Interviewer: The binder covers an exposed strand edge, a neighbouring helix and nearby loops on an acyl-CoA thioesterase from Campylobacter.

The target sequence is: MKEYKFRARFYDADPMGVMWHGNYVKLCEDARCEFWRDAGYTYMQMRDDGFIYPIIKMEFKFIAPILFDDEVAVSIELLECDTIIKFSYRIKSPSGALLAKATTSQAAVELDSKRTLYEIPPQLRACADKILAEKNSVSKISATNEISAENEISVANKAAPEQDRSQNAAANEILPSNNGQ

The starting minibinder is: MTPNELFIELADEAARDLARQSKERGLGDFYQNPDITFDVDFWAGRVDATVTFPDGEQVHATARKRN

The two are predicted to dock like this:
Amino acid sequence: MKEYKFRARFYDADPMGVMWHGNYVKLCEDARCEFWRDAGYTYMQMRDDGFIYPIIKMEFKFIAPILFDDEVAVSIELLECDTIIKFSYRIKSPSGALLAKATTSQAAVELDSKRTLYEIPPQLRACADKILAEKNSVSKISATNEISAENEISVANKAAPEQDRSQNAAANEILPSNNGQ
Amino acid sequence: MTPNELFIELADEAARDLARQSKERGLGDFYQNPDITFDVDFWAGRVDATVTFPDGEQVHATARKRN
Repeated sequence: MKEYKFRARFYDADPMGVMWHGNYVKLCEDARCEFWRDAGYTYMQMRDDGFIYPIIKMEFKFIAPILFDDEVAVSIELLECDTIIKFSYRIKSPSGALLAKATTSQAAVELDSKRTLYEIPPQLRACADKILAEKNSVSKISATNEISAENEISVANKAAPEQDRSQNAAANEILPSNNGQ
Repeated sequence: MTPNELFIELADEAARDLARQSKERGLGDFYQNPDITFDVDFWAGRVDATVTFPDGEQVHATARKRN
């Protein structure tokens, strides 16, 4: 699980003084951008390869408000990258208190044809396979180290860093209805 | 405008509408433990938002791209 720090620039909150959910969406997008930059395959490179990855679903659980001008830490984890690209997010205060949880789901879209793909493009697949393989390796190490590190002081300095299976791959140009599952 | 920038804009609009409706109905403040789901129709430029309060009460809103 990767973690990125941001300053909540939400002093333009509505008159009720509450951070709007659009700002939470932006915060998660910024974390995704940094995640892919660190992985070496930015959204600009993805677009240059002819693909975009629009959000198709986002879910939030709000626990405590993000106050104006606070620093926040966003922990982000790739859960699956197959038919659907799914991330989970944890938004934390500087003290480590959990403020919100989120998930996003994205589809892959080919720019020229505007077709939704039922499998991610090969370039993203290569990057995602490396990330998920590395996550599995660290998960085994982290399980051992988590026991030790939680007994010590592991929280602040540890980088942490997955997957599921999609159903029908699409051959949109051949059988669009084939992928209605 | 990128697809995700459009989503951010529409999600903010829908969330503001959820907050307005919730207040009119005497439901809790948005940040007091609601669950929110956004369902996005990228091609139609539409975001459907649903807030679910701890008692199971729901409020719905839709935001759409202009033109």

How do they meet?

Designer: The binder's first strand pairs with the target strand running from I56 to F62, while its first helix lies across the target's W20, H21 and V25. All structures and binding outcomes here are computed, not measured. Each step is compared with the reference, the best design so far.

Interviewer: What does A11L/F38L do to binding?

Designer: It greatly weakens predicted binding. In the binder's helix, L11 makes fuller contact with the target's V25 than alanine does. On the strand, L38 keeps the phenylalanine's contacts with target M58 but loses F60. The binder shifts, and its F7 and I8 leave V25. Crowding at 11 or the missing ring at 38 could be responsible.

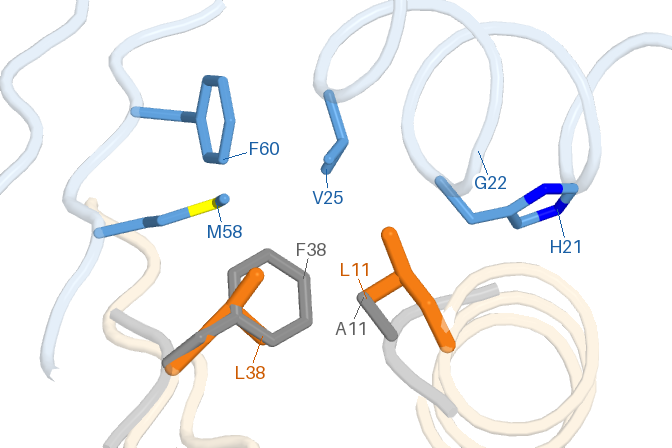
A11L/F38L near target V25, M58 and F60, with old side chains gray, new ones orange and target residues blue. These views use one predicted model apiece and draw its polar contacts as dashes; some don't hold up in repeat predictions, and the text doesn't count them.

Interviewer: Is D35E/V40W worse at binding than the reference?

Designer: Yes, it is predicted to be worse. Both changes lie on the binder's pairing strand. E35 still touches the target's K61 but loses the aspartate's salt bridge. W40 keeps valine's contacts with target I55 and I56, backbone hydrogen bond included. The lost charge pairing may matter, though its effect cannot be separated from tryptophan's bulk.

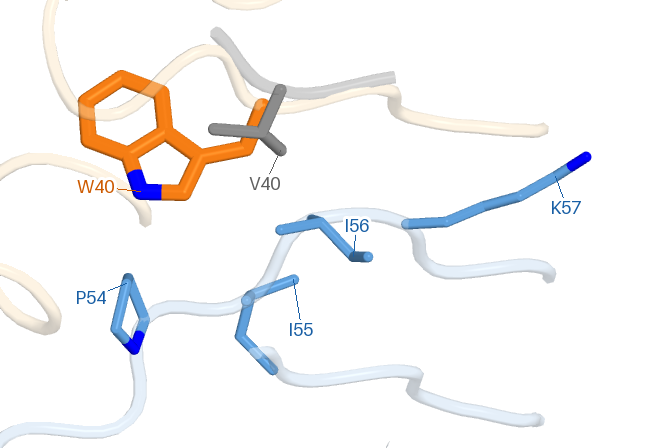
V40W beside target I55 and I56.

Interviewer: Does A15L loosen the binder's hold?

Designer: No, the modelled hold becomes firmer, and this is the new reference. Alanine at this helix position touches the target's H21, while leucine reaches W20 as well. The binder's D12 also gains a hydrogen bond to W20. The longer nonpolar side chain probably covers ring surface that a methyl group leaves exposed.

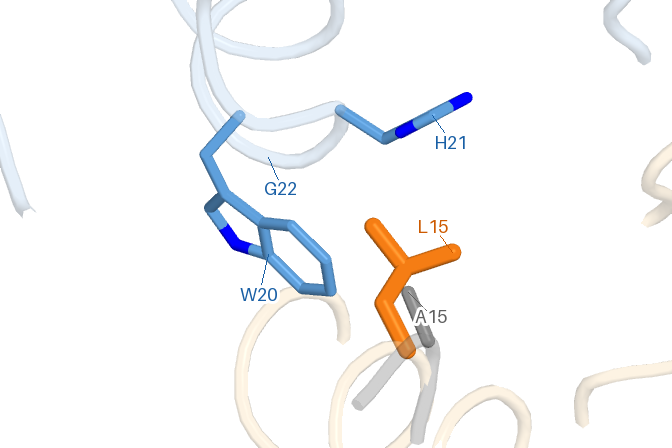
A15L beside target W20, H21 and G22.

Interviewer: True or false: P54A in the binder changes binding very little.

Designer: True, by prediction. Neither proline nor alanine makes lasting contact with the target from this loop position. The reference keeps its proline.

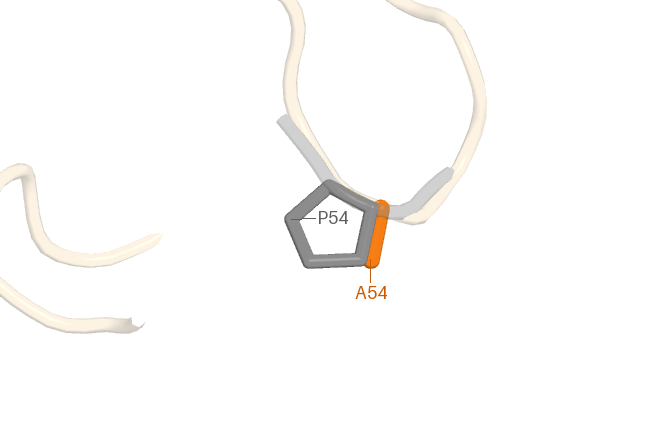
The binder's P54A, with no target residue near enough to draw.

Interviewer: R16Y/W43Y: gain, loss or wash?

Designer: A predicted gain, and both are carried forward. In the helix, Y16 stays against target W20 and hydrogen bonds to target D12, where arginine bonds to Y11. In the loop, W43 rests against target V109 and K114. Y43 keeps K114 and adds hydrogen bonds to the backbones of K114 and T116 and to the T116 side chain, while the binder's F42 picks up V109. Tyrosine's hydroxyl plausibly suits these polar partners, but neither change can take the credit alone.

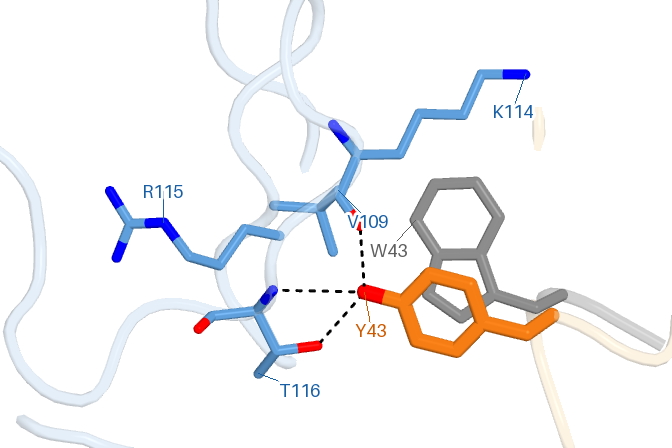
W43Y among target V109, K114 and T116.

Interviewer: What does T37S do?

Designer: Nothing notable; computed binding holds steady. Threonine on the binder's strand leans on target E59, whereas serine only grazes M58 and E59. The extra methyl group seems to contribute little. T37 stays.

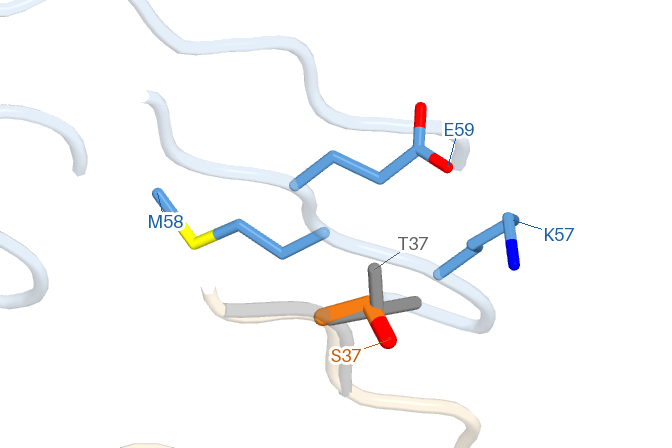
T37S opposite target K57, M58 and E59.

Interviewer: Does F7W bind less well than the reference?

Designer: Yes, it is expected to. Either ring at this helix position contacts the target's nonpolar V25, I55 and M58. With tryptophan, however, binder P3 loses target P54, and binder D39 loses its salt bridge to target K57. The larger ring finds no new partner and may disturb the fit nearby.

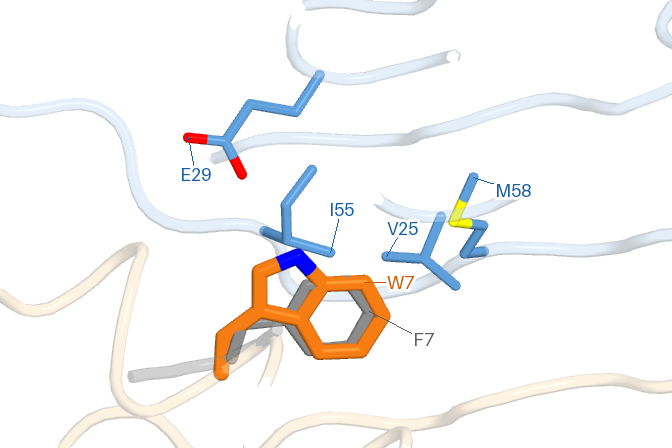
F7W against target V25, I55 and M58.

Interviewer: Does L15F/N33F reduce the hold on the target?

Designer: Yes, the predicted hold is reduced. F15 meets target W20 and H21 as leucine does. On the strand, N33 lies against target I63, but F33 merely brushes F62. The binder moves, and its F30 and Y31 lose their side-chain contact with H21. Either new ring could be too bulky for its place.

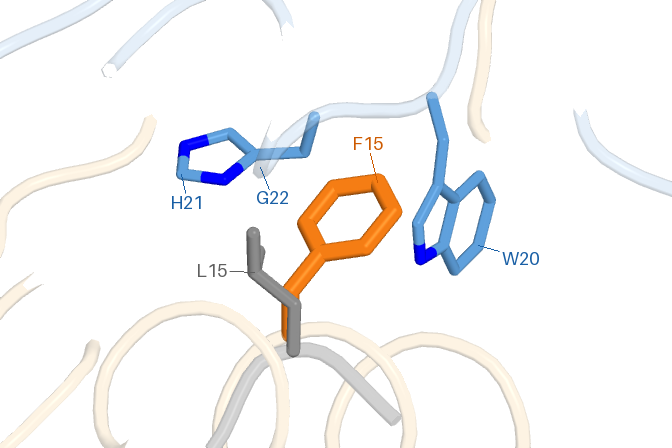
L15F beside target W20 and H21.

Interviewer: True or false: L15K makes little difference to binding.

Designer: False; modelled binding deteriorates sharply. Lysine keeps leucine's contact with target W20 but loses H21. The binder repositions, its I8 leaves target K26 and E29, and its P34 loses a backbone hydrogen bond to target F62. A charged tip is probably hard to accommodate where leucine sits against the rings.

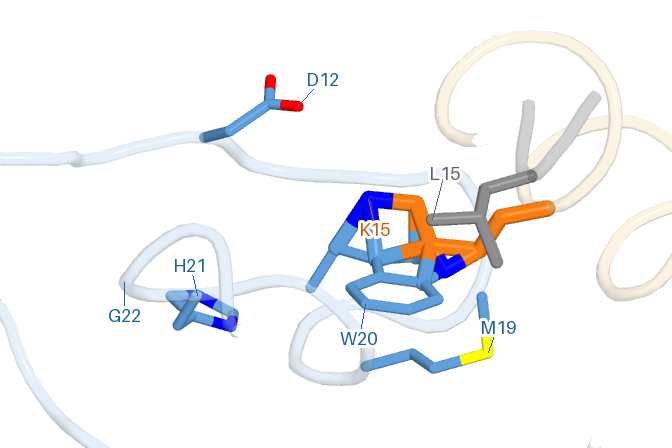
L15K near target M19, W20 and H21.

Interviewer: Is F30M/F38R a gain, a loss or a wash?

Designer: A large predicted loss. In the binder's loop, F30 touches target H21 and hydrogen bonds to it through its own backbone, while M30 has no stable contact. F38 sits among target V25, M58 and F60, but R38 ends up at F62, with its backbone bond moved there from M58. The strand pairing slips, plausibly because that nonpolar patch disfavors a charge, although M30 may contribute.

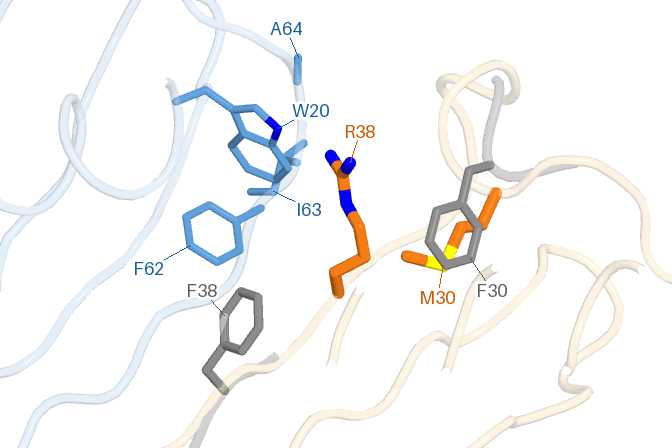
F30M/F38R near target W20, F62 and I63, with the old binder overlaid on the new pose.

Interviewer: How does F7W/F42Y affect binding?

Designer: It weakens binding in the prediction. W7 again keeps phenylalanine's partners, and binder P3 again loses target P54. In the loop, Y42 retains target I52 and P54 but gives up V109. Since F7W is unfavorable alone, tyrosine's own effect is unclear, beyond failing to rescue it.

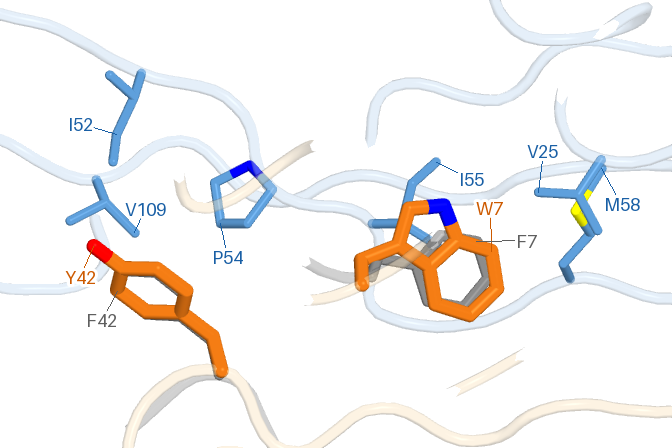
F7W/F42Y with target V25, I52, P54, M58 and V109.

Interviewer: Is L15N worse than the reference?

Designer: Yes, its computed binding is worse. Asparagine touches target H21 and adds a hydrogen bond to it, but loses leucine's contact with W20. The binder shifts, breaking its D12 bond to W20 and its D39 salt bridge to target K57. The new polar bond apparently does not repay what is lost.

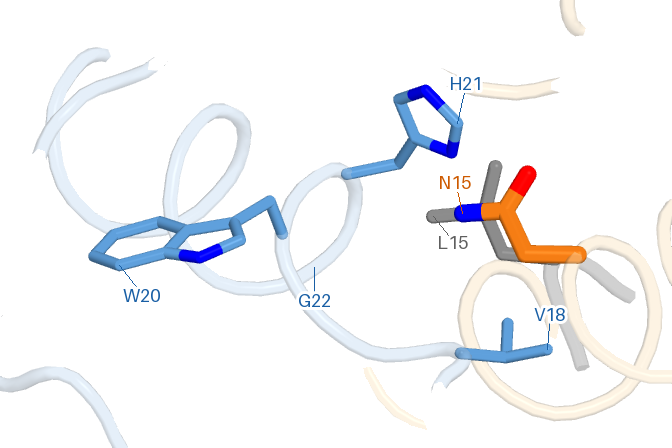
L15N near target V18, W20 and H21.

Interviewer: Does F30N/V40T weaken the binder's grip?

Designer: Yes, the predicted grip is far weaker. N30 loses phenylalanine's interactions with target H21 and finds no regular partner. T40 preserves valine's contacts with target I55 and I56 and adds a hydrogen bond to the I55 backbone. That points toward the missing ring at 30, though a hydroxyl between isoleucines may also carry a cost.

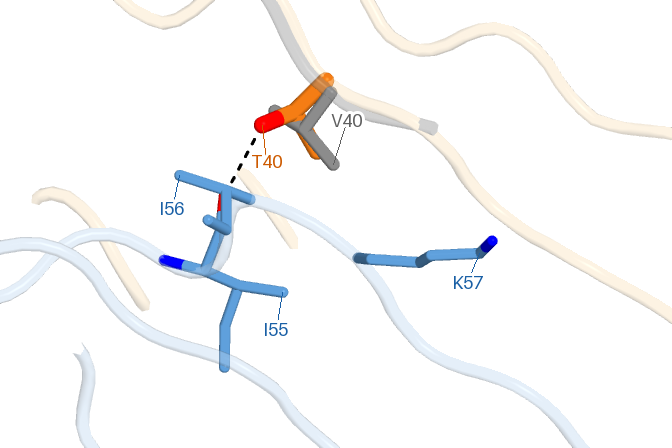
V40T beside target I55, I56 and K57.

Interviewer: True or false: Y16W/F30I leaves binding much as it is.

Designer: False; binding is expected to decline. W16 loses tyrosine's hydrogen bond to target D12 and its contact with W20. I30 keeps the backbone bond to target H21, but its side chain no longer rests there. Both changes thin the contact around W20 and H21, so either may be the cause.

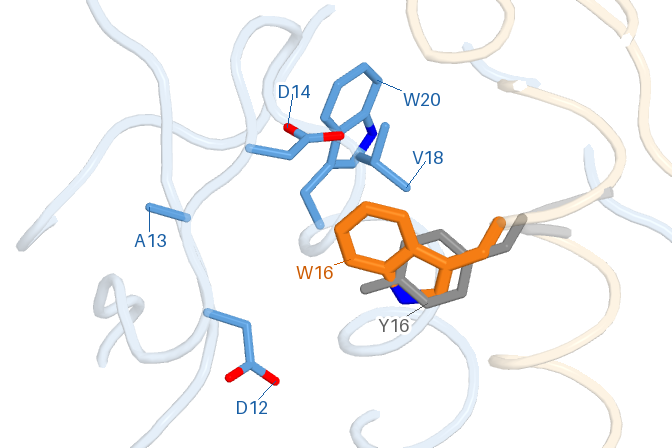
Y16W near target D12, D14 and W20.

Interviewer: A quick check on P3L/V40F: gain, loss or wash?

Designer: A wash, as modelled. At the start of the helix, L3 adds target I52 to proline's contact with P54. F40 keeps valine's interactions with target I55 and I56. Position 40 seems able to house a ring, at least in this pairing, but the added contact brings no clear benefit. Neither change is kept.

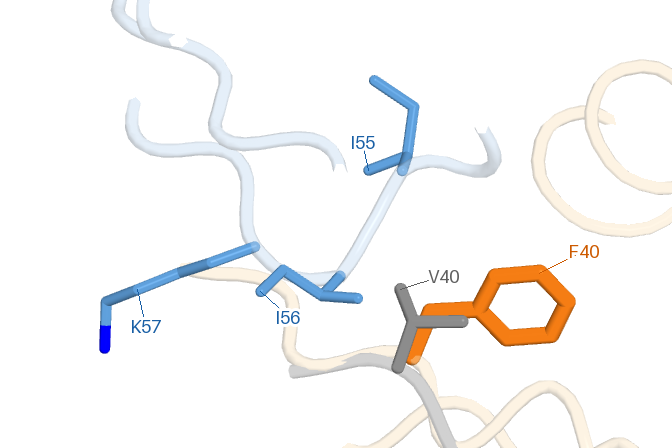
V40F against target I55 and I56.

Interviewer: What does D29N/N33G do to binding?

Designer: It strengthens predicted binding, and both changes join the reference. Loop position 29 has no consistent target contact before or after. G33 trades asparagine's contact with target I63 for a backbone hydrogen bond with F62, and the binder's Q32 now bonds to the I63 backbone and touches A64. Glycine's flexibility may let the strand pairing extend, though removing the charge at 29 could also help.

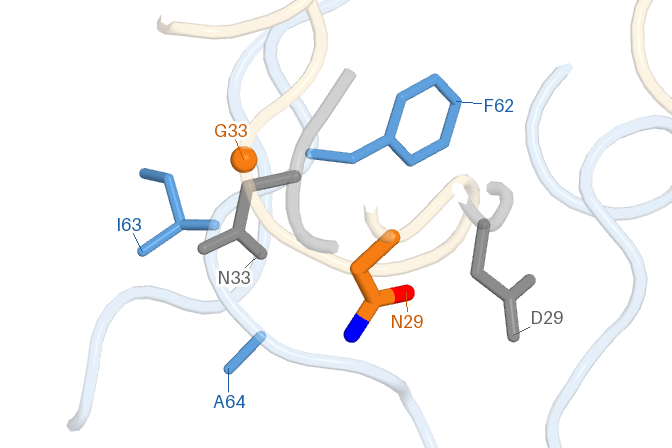
D29N/N33G with target F62, I63 and A64.

Interviewer: Which design comes out best overall?

Designer: The one carrying A15L/R16Y/D29N/N33G/W43Y. It is predicted to bind far better than the start, with a confidently modelled interface.

Its sequence is: MTPNELFIELADEALYDLARQSKERGLGNFYQGPDITFDVDFYAGRVDATVTFPDGEQVHATARKRN

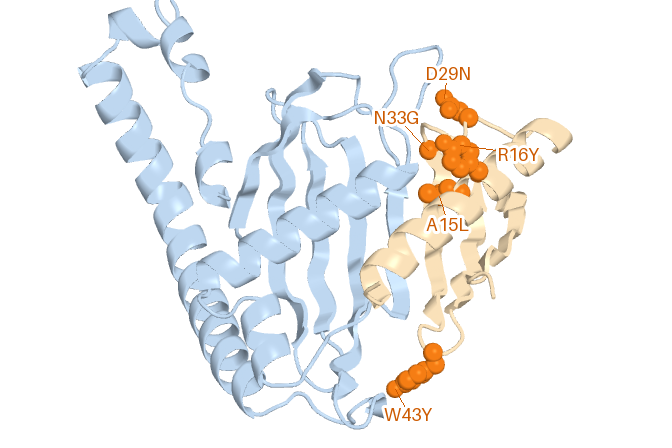
The whole final complex, with the target pale blue, the binder pale orange and side chains that differ from the start as orange spheres.

Interviewer: So what does this target want from a binder?

Designer: The predictions favor a strand whose backbone pairs with the target's I56, M58, F60 and F62, with glycine at binder position 33 as a likely help. Binder F7 and F38 cover the nonpolar patch around target M58, V40 meets target I55 and I56, and D35 and D39 form salt bridges with target K61 and K57.

Around the target's W20 and H21, they favor a medium-sized nonpolar side chain at binder position 15, where leucine is the only individually isolated gain. Aromatic Y16 and F30 accompany it. At the other end, binder F42 supplies nonpolar contact and Y43 hydrogen bonds to target K114 and T116. Binder positions 37 and 54 tolerate the smaller residues tried.

The predictions argue against lysine or asparagine at 15 and tryptophan at 7. They also favor keeping phenylalanine at 30 and 38, although that evidence comes only from paired changes.